# Mutations in an antibody Fv designed against a Micavibrio aeruginosavorus protein

The starting design was an antibody Fv set against a largely helical face of its target, the Fe-S metabolism associated domain protein of Micavibrio aeruginosavorus. All structures and changes in binding were computed, not measured.

Target sequence: MSETTLDDLIGSFSLFDDWEDKYRYIIDLGRRVPVMDPALKVDEHFVKGCTSKVWMIAGWRDGRFHFEADSDAQIIRGLIYILMLAYEGKDRAGVESVDIQQIFSDLELDQHLSPNRRNGFFAMVEKIMALARLGDA

Starting design: VH: QVQLQQSAAELARPGASVKMSCKASGYTFEIYFMHWIKQRPGQGLEWIGYIFSYYDDIEYNQKFRDKTTLTADKSSSTAYMQLSSLTSEDSAVYYCARAAFLSGDIDYWGQGTLVTVSA VL: QAVVTQESALTTSPGETVTLTCRSSTGAIGDGHDANWVQEKPDHLFTGLIGGTSNRNPGVPARFSGSLIGDKAALTITGAQTEDEAIYFCALTSDNRAVFGGGTKLTVL

Structure prediction before any mutation:
């Protein structure tokens, strides 16, 4: 199965006429997030700044960034998938070049997420960047 | 137009069960949260739980987990709540209310179903 | 086990601006919760007014606005009308779970 790119996602999203169709699309993205091994769902892996429970682990393998994340909240799983498309499998230059603010705006999330969920989204981004720095050493 | 139409009032005896309904129209039922809320006279509102039927995701306030069962029928756009082992403390008006997936905003409410538990 | 606290009652007059507040026992609103404001009119008529702390629901009059004031959520009615006499509940939402306040009875004389 061919993988969806971020550009494909943004393109598909722009074709929807109303927010019910966009809701359904975001909901379906969450189904694509792998369920994390329950043994990894420990406090050390929590993303601070999210009110939903979000666990995230990450590392570098062969010069490429890999992370796993999961949440007990379905909306958050949709957001996790967007972050996977943005960051997963990128080299260091790729990870550092992601314009997450522009992606957030292109997906119209700034118009529809509540302030708390917006903060949670960017808390996940901060965790990704922190984990990416740790592997650098 | 979004509408939530709830089933008629229930009169029940202690120890019985009642099942009430909330029929949704004017939107795509399965991609919104359906919350249930209890109102006792003079006691404000208590959140019971929600169902999100697209994923069959059900969440309960722990206080109500052993009291309530939430279900939904996507084909009829209807949410259900069953109250079991009724006591006088269950006498209340029960509401369904819709919430949007991305924002979580609770916007449309049903008219309420009165449950009266009388010996 | 958050406790959501609201004024029990407020009185205003037509044309005046009135502000209702909502406080969480567990910390500042905006640090993990969004506020929703719900109006209850006679005969159990509930209408969602504000979600996401400040987002007015469709069809809700512009005189209703939501905001944060310090560590509290606020509902402001600018130019109150007699039909605004109602009970106003704050609901703090997080992860689609909700906790309701006790409600504020607004009287418009």
């Amino acid at each position: 199965m061919s993988e969806t790119t971020l550009d494909d996602l943004i393109g598909s999203f722009s074709l929807f006429d109303d927010w019910e169709d966009k809701y359904r699309y975001i909901i379906d993205l969450g189904r694509r997030v792998p369920v994390m091994d329950p043994a990894l769902k420990v406090d050390e892996h929590f993303v601070k700044g999210c009110t939903s429970k979000v666990w995230m682990i990450a590392g570098w393998r062969d010069g490429r960034f890999h992370f796993e994340a999961d949440s007990d909240a379905q909306i958050i799983r949709g957001l996790i998938y967007i972050l996977m498309l943005a960051y997963e499998g990128k080299d260091r230059a790729g990870v550092e070049s992601v314009d997450i603010q522009q992606i957030f705006s292109d997906l119209e999330l700034d118009q529809h997420l509540s302030p708390n969920r917006r903060n949670g989204f960017f808390a996940m981004v901060e965790k990704i960047m922190a984990l990416a720095r740790l592997g650098d050493a | 137009q979004v509408q939530l139409q709830q089933s008629a009032a229930e009169l029940a005896r202690p120890g019985a069960s009642v099942k009430m309904s909330c029929k949704a129209s004017g939107y795509t039922f399965e991609i919104y949260f359906m919350h249930w809320i209890k109102q006792r006279p003079g006691q404000g509102l208590e959140w019971i739980g929600y169902i999100f039927s697209y994923y069959d995701d059900i969440e309960y306030n722990q206080k109500f987990r052993d009291k309530t069962t939430l279900t939904a029928d996507k084909s009829s756009s209807t949410a259900y709540m069953q109250l079991s082992s009724l006591t006088s403390e269950d006498s209340a008006v029960y509401y369904c209310a819709r919430a949007a997936f991305l924002s979580g905003d609770i916007d449309y409410w049903g008219q309420g179903t009165l449950v009266t538990v009388s010996a | 086990q958050a406790v959501v606290t609201q004024e029990s009652a407020l009185t205003t007059s037509p044309g005046e601006t009135v502000t209702l507040t909502c406080r969480s026992s567990t910390g500042a609103i905006g640090d993990g919760h969004d506020a929703n404001w719900v109006q209850e009119k006679p005969d159990h008529l509930f209408t969602g007014l504000i979600g996401g702390t400040s987002n007015r629901n469709p069809g809700v009059p512009a005189r209703f606005s939501g905001s944060l004031i310090g560590d509290k959520a606020a509902l402001t009615i600018t130019g109150a009308q007699t039909e605004d006499e109602a009970i106003y509940f704050c609901a703090l939402t997080s992860d689609n779970r909700a906790v309701f306040g006790g409600g504020t009875k607004l009287t418009v004389l």

Binder residues are marked HC (heavy chain) or LC (light chain), and unmarked residues belong to the target. Numbering is sequential along each chain rather than by an antibody scheme.

CDR-H1 lay against Glu20, Tyr23, Arg24 and Ile27, and CDR-H2 continued along that helix to Asp28 and Arg31. In CDR-H3, HC Phe101 and HC Leu102 covered a hydrophobic patch around Tyr23 and Ile75. The light chain hydrogen-bonded to Thr51, Ser52, Ser114, Asn116 and Arg117.

(1) Predicted binding by the HC G104E variant surpassed that of the starting design. The CDR-H3 glycine had only grazed Arg117, whereas glutamate lay against it and formed a salt bridge. HC Leu102 gained a backbone hydrogen bond with Ser114, although binder backbone bonds to Asn116 and Arg117 were lost. Charge pairing probably outweighed those losses, and the mutation was kept.

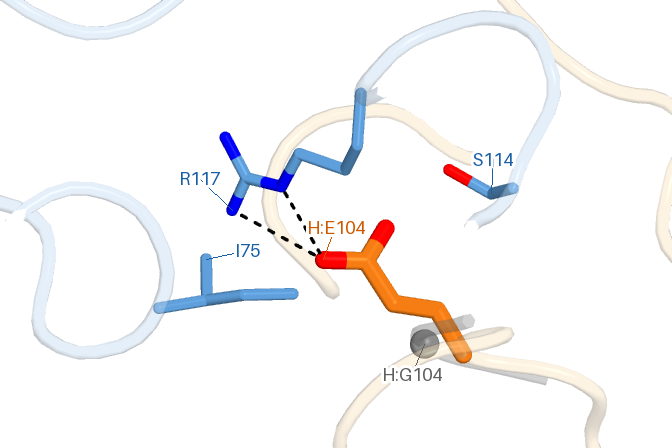
HC G104E, with the old residue in gray, the new side chain in orange and target Ile75, Ser114 and Arg117 in blue. Each close-up shows one of several predicted models, with close polar atoms joined by dashes; the description keeps to bonds found in a majority of the models.

(2) Carrying HC T28S, the binder was predicted to bind like the best design so far. Serine reproduced the backbone and side-chain hydrogen bonds from this CDR-H1 position to Glu20, suggesting that the threonine methyl group added little. The mutation was not adopted.

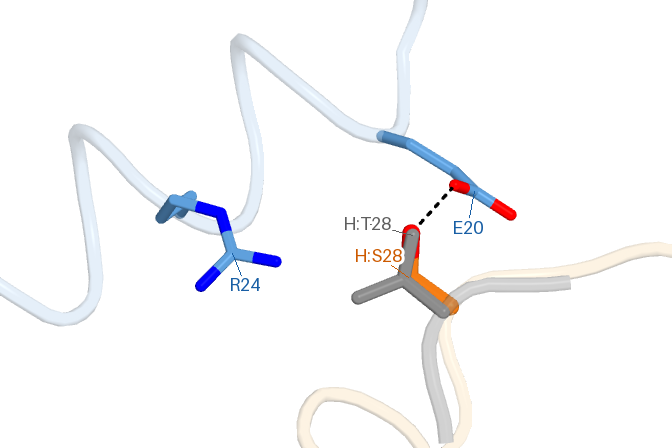
HC T28S beside target Glu20 and Arg24.

(3) HC F101G, compared with the best design so far, was predicted to enhance affinity. The CDR-H3 phenylalanine had rested on Tyr23, Ile27 and Ile75; glycine instead hydrogen-bonded through its backbone to Tyr23 and Arg117. HC Ile31 gained a backbone bond to Tyr23 and HC Phe52 reached Ile75, while HC Ala100 and HC Leu102 lost some packing. Removing the ring may have let the main chain settle more favorably against the target. The mutation was carried forward.

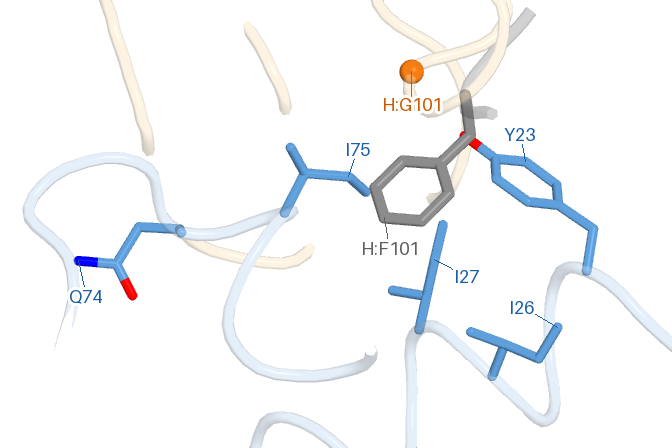
HC F101G with target Tyr23, Ile26, Ile27, Gln74 and Ile75.

(4) With HC F52W/A100D, the Fv was expected to be a stronger binder than the best design so far. In CDR-H2, the larger tryptophan ring kept the contacts with Ile27 and Ile75 and extended to Gln74. In CDR-H3, where alanine had scarcely met Tyr23, aspartate packed against it and hydrogen-bonded to Trp19. HC Leu102 regained Trp19 and Ile26, while HC Tyr54 lost Arg31. Either mutation could have supplied the gain, and both were kept.

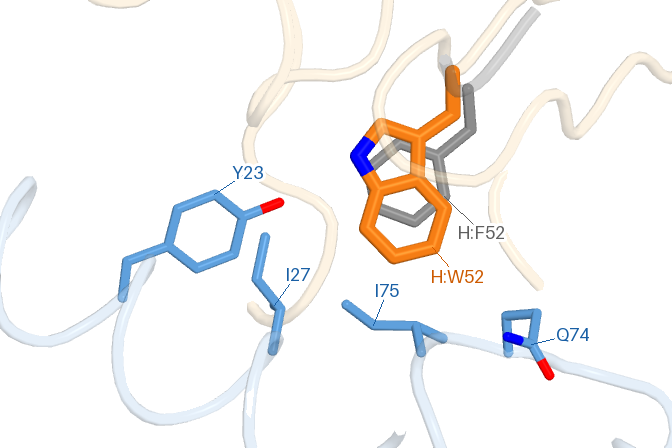
HC F52W with target Tyr23, Ile27, Gln74 and Ile75.

(5) Modelled binding by the HC Y27T variant resembled that of the best design so far. The CDR-H1 tyrosine had only brushed Glu20; threonine hydrogen-bonded to it, as did HC Tyr32. Further bonds to an already engaged carboxylate may have offered little over bonds to water. The mutation was set aside.

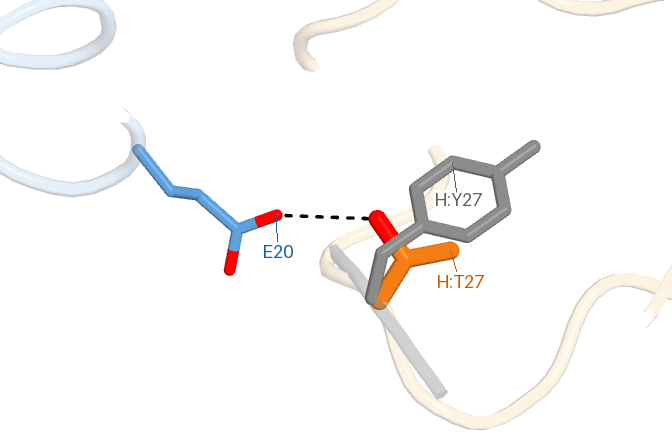
HC Y27T beside target Glu20.

(6) Carrying HC Y55H, the binder was computed to bind about as well as the best design so far. The smaller CDR-H2 ring still touched Gln74 but lost Arg31 and the hydrogen bond to the Ile27 backbone. Neighboring HC Tyr54 picked up packing and a hydrogen bond with Arg31, perhaps compensating. Tyrosine was retained.

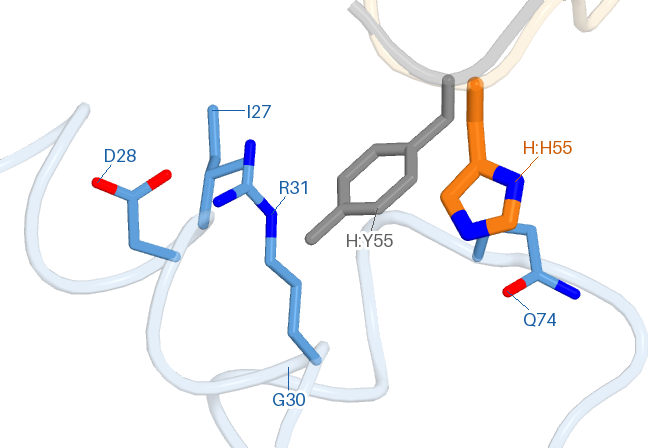
HC Y55H with target Ile27, Asp28, Gly30, Arg31 and Gln74.

(7) HC E30D/L102T was predicted to reduce affinity sharply relative to the best design so far. Aspartate preserved the CDR-H1 salt bridge with Arg24. In CDR-H3, threonine kept Trp19, Tyr23 and Leu113 and added a hydrogen bond to the His112 backbone, but lacked leucine's contacts with Ile26 and Ile75. Poorer filling of the hydrophobic patch seemed the likelier cause, although neither mutation was tested alone. Both were discarded.

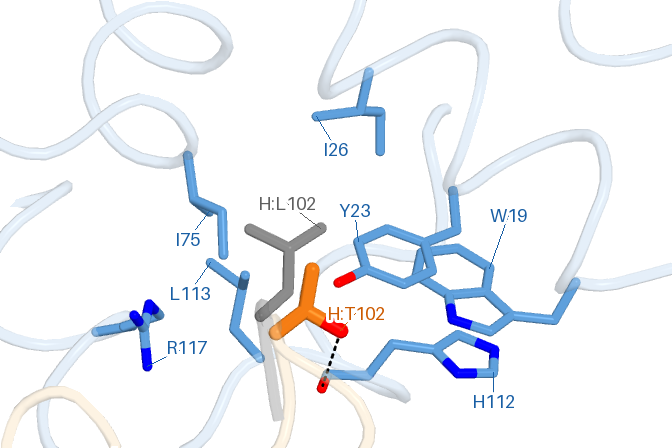
HC L102T among target Trp19, Tyr23, Ile26, Ile75, His112 and Leu113.

(8) With HC T28R/L102D, the Fv was expected to be a far weaker binder than the best design so far. Arginine exchanged the hydrogen bonds to Glu20 for salt bridges with Asp18, Glu20 and Asp21, but approached the like-charged Arg24. Aspartate paired with Arg117, yet of leucine's packing partners it kept only Tyr23. The pose also shifted. Placing a charge in the hydrophobic patch was plausibly costly, though the arginine may have contributed, and neither mutation was kept.

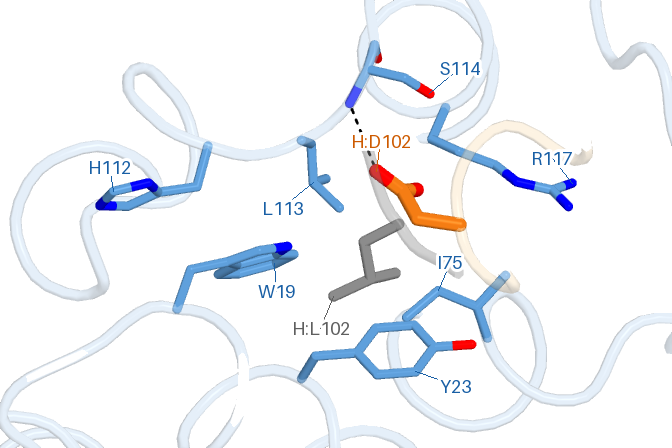
HC L102D among target Trp19, Tyr23, Ile75, Leu113, Ser114 and Arg117.

(9) Predicted binding by the LC D34R variant trailed that of the best design so far. The CDR-L1 aspartate had lain against Pro115 and Asn116 and hydrogen-bonded to the Asn116 backbone. Arginine touched Ser114 and Pro115 but lost Asn116. A short hydrogen-bond acceptor probably suited this stretch of backbone better than a long, positive donor. Aspartate was retained.

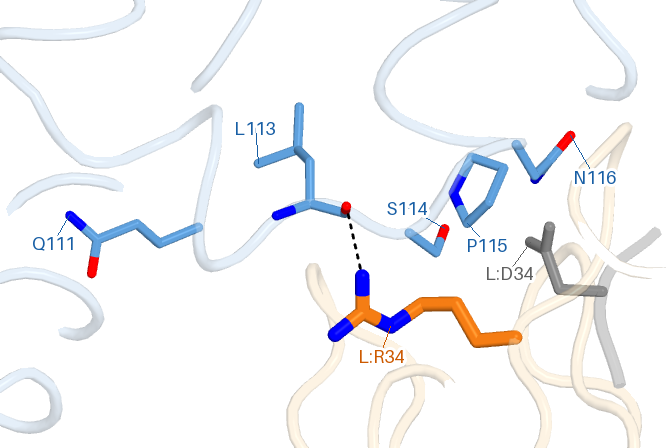
LC D34R with target Gln111, Leu113, Ser114, Pro115 and Asn116.

(10) Carrying HC W52F/E104Q, the binder was modelled as binding less well than the best design so far. Returning to phenylalanine gave up Gln74. Glutamine still hydrogen-bonded to Ser114 and lay against Arg117 but, being neutral, formed no salt bridge. The result fitted the earlier gains at these positions without showing which loss mattered more. Both mutations were dropped.

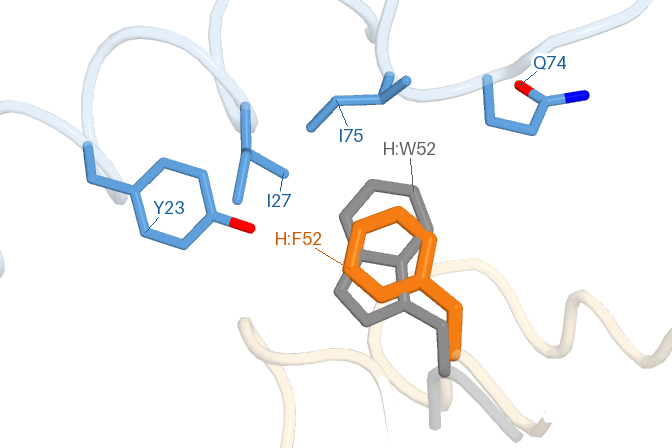
HC W52F with target Tyr23, Ile27, Gln74 and Ile75.

(11) HC I31T, compared with the best design so far, was predicted to preserve affinity. This CDR-H1 position lost contact with Glu20 but kept Tyr23, Arg24 and Ile27, along with its backbone bond to Tyr23. A smaller β-branched side chain apparently sufficed, even with a hydroxyl group. The mutation was not carried forward.

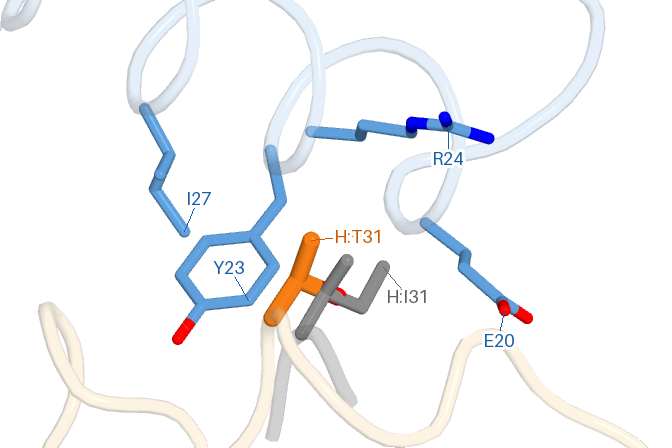
HC I31T beside target Glu20, Tyr23, Arg24 and Ile27.

(12) With HC D100F/S103L, the Fv was expected to be a much weaker binder than the best design so far. Phenylalanine stayed against Tyr23 but lacked aspartate's hydrogen bond to Trp19. Leucine lost serine's backbone bond with His112 and found no stable contact, and between them HC Leu102 lost Trp19. Added bulk at either position may have distorted CDR-H3. The pair was rejected.

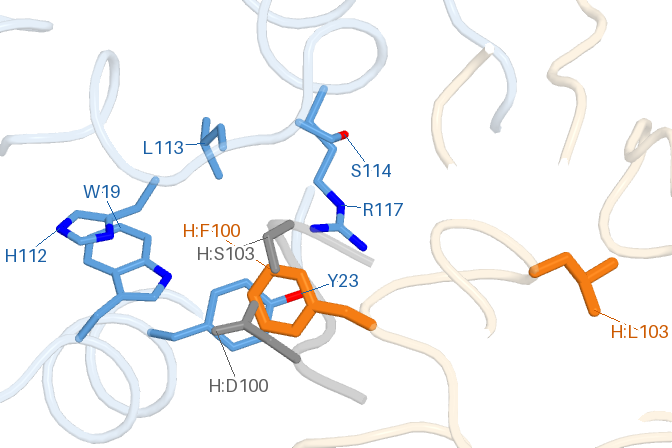
HC D100F/S103L with target Trp19, Tyr23, His112, Leu113, Ser114 and Arg117.

(13) Computed binding by the HC I31A/Y54F variant fell far behind that of the best design so far. The isoleucine had packed along the helix from Glu20 to Ile27, and the tyrosine had hydrogen-bonded to Asp28. Alanine offered less surface and phenylalanine no hydroxyl, but the variant could not be placed reliably on the target, so its contacts could not explain the result. Neither mutation was kept.

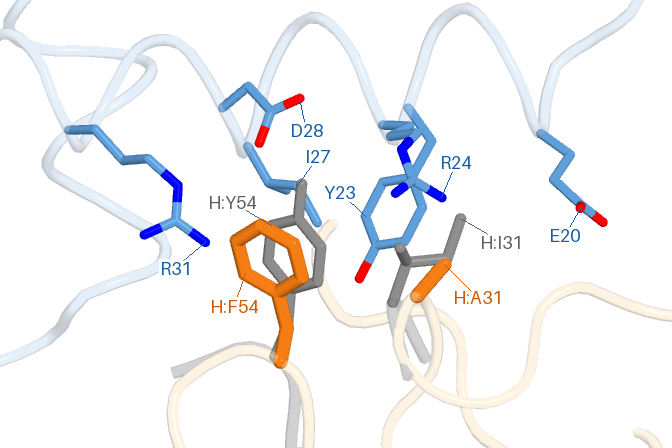
HC I31A/Y54F laid onto the earlier design's pose, with target Glu20, Tyr23, Arg24, Ile27, Asp28 and Arg31.

(14) Carrying HC I31V, the binder was predicted to bind much like the best design so far. As threonine had, valine gave up Glu20 while retaining the backbone bond to Tyr23 and the packing with Tyr23, Arg24 and Ile27. Isoleucine's extra carbon thus seemed dispensable, but the mutation offered no gain and was not adopted.

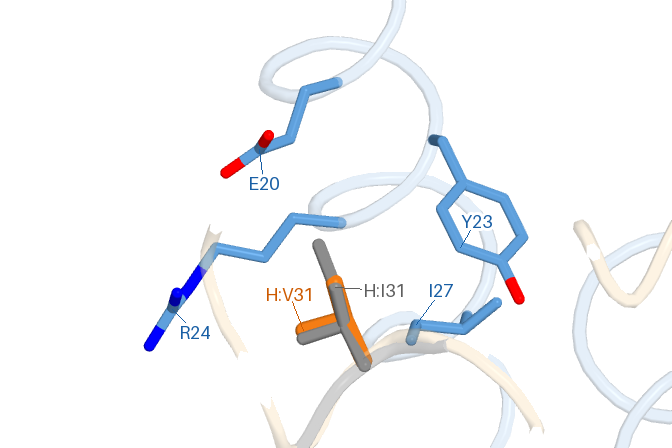
HC I31V beside target Glu20, Tyr23, Arg24 and Ile27.

The best design overall was design 4, carrying HC F52W/A100D/F101G/G104E and an unchanged light chain. It was predicted to bind far better than the starting design, and its interface was modelled with confidence.

Final design: VH: QVQLQQSAAELARPGASVKMSCKASGYTFEIYFMHWIKQRPGQGLEWIGYIWSYYDDIEYNQKFRDKTTLTADKSSSTAYMQLSSLTSEDSAVYYCARADGLSEDIDYWGQGTLVTVSA VL: QAVVTQESALTTSPGETVTLTCRSSTGAIGDGHDANWVQEKPDHLFTGLIGGTSNRNPGVPARFSGSLIGDKAALTITGAQTEDEAIYFCALTSDNRAVFGGGTKLTVL

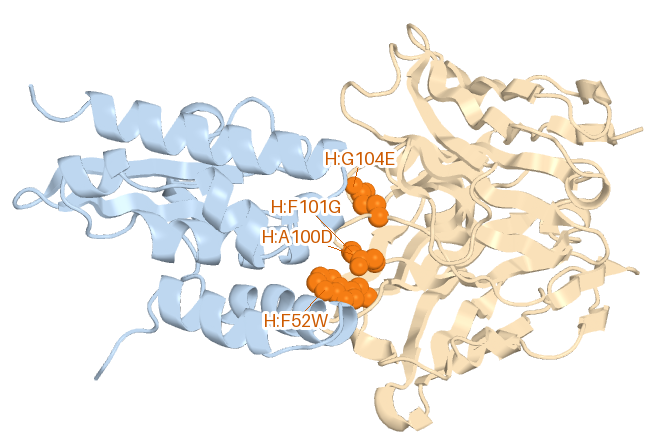
The final complex, with the target pale blue, the binder pale orange and the side chains that differ from the start as orange spheres.

Against this target, the predictions favored an interface centered on CDR-H3: leucine at HC 102 against Trp19, Tyr23, Ile26, Ile75 and Leu113, glycine rather than phenylalanine at HC 101, and glutamate at HC 104 to pair with Arg117. Aspartate at HC 100, bonding to Trp19, and tryptophan at HC 52, spanning Ile27, Gln74 and Ile75, were favored as a pair. Aspartate was preferred to arginine at LC 34, facing the Asn116 backbone. Along the target helix, HC 28 accepted either small hydroxyl residue, HC 31 any β-branched residue and HC 55 tyrosine or histidine. On the less certain evidence of paired mutations, the predictions disfavored a short polar or charged residue at HC 102, bulky hydrophobic residues at HC 100 and HC 103, and trimming HC 31 to alanine while removing the HC Tyr54 hydroxyl.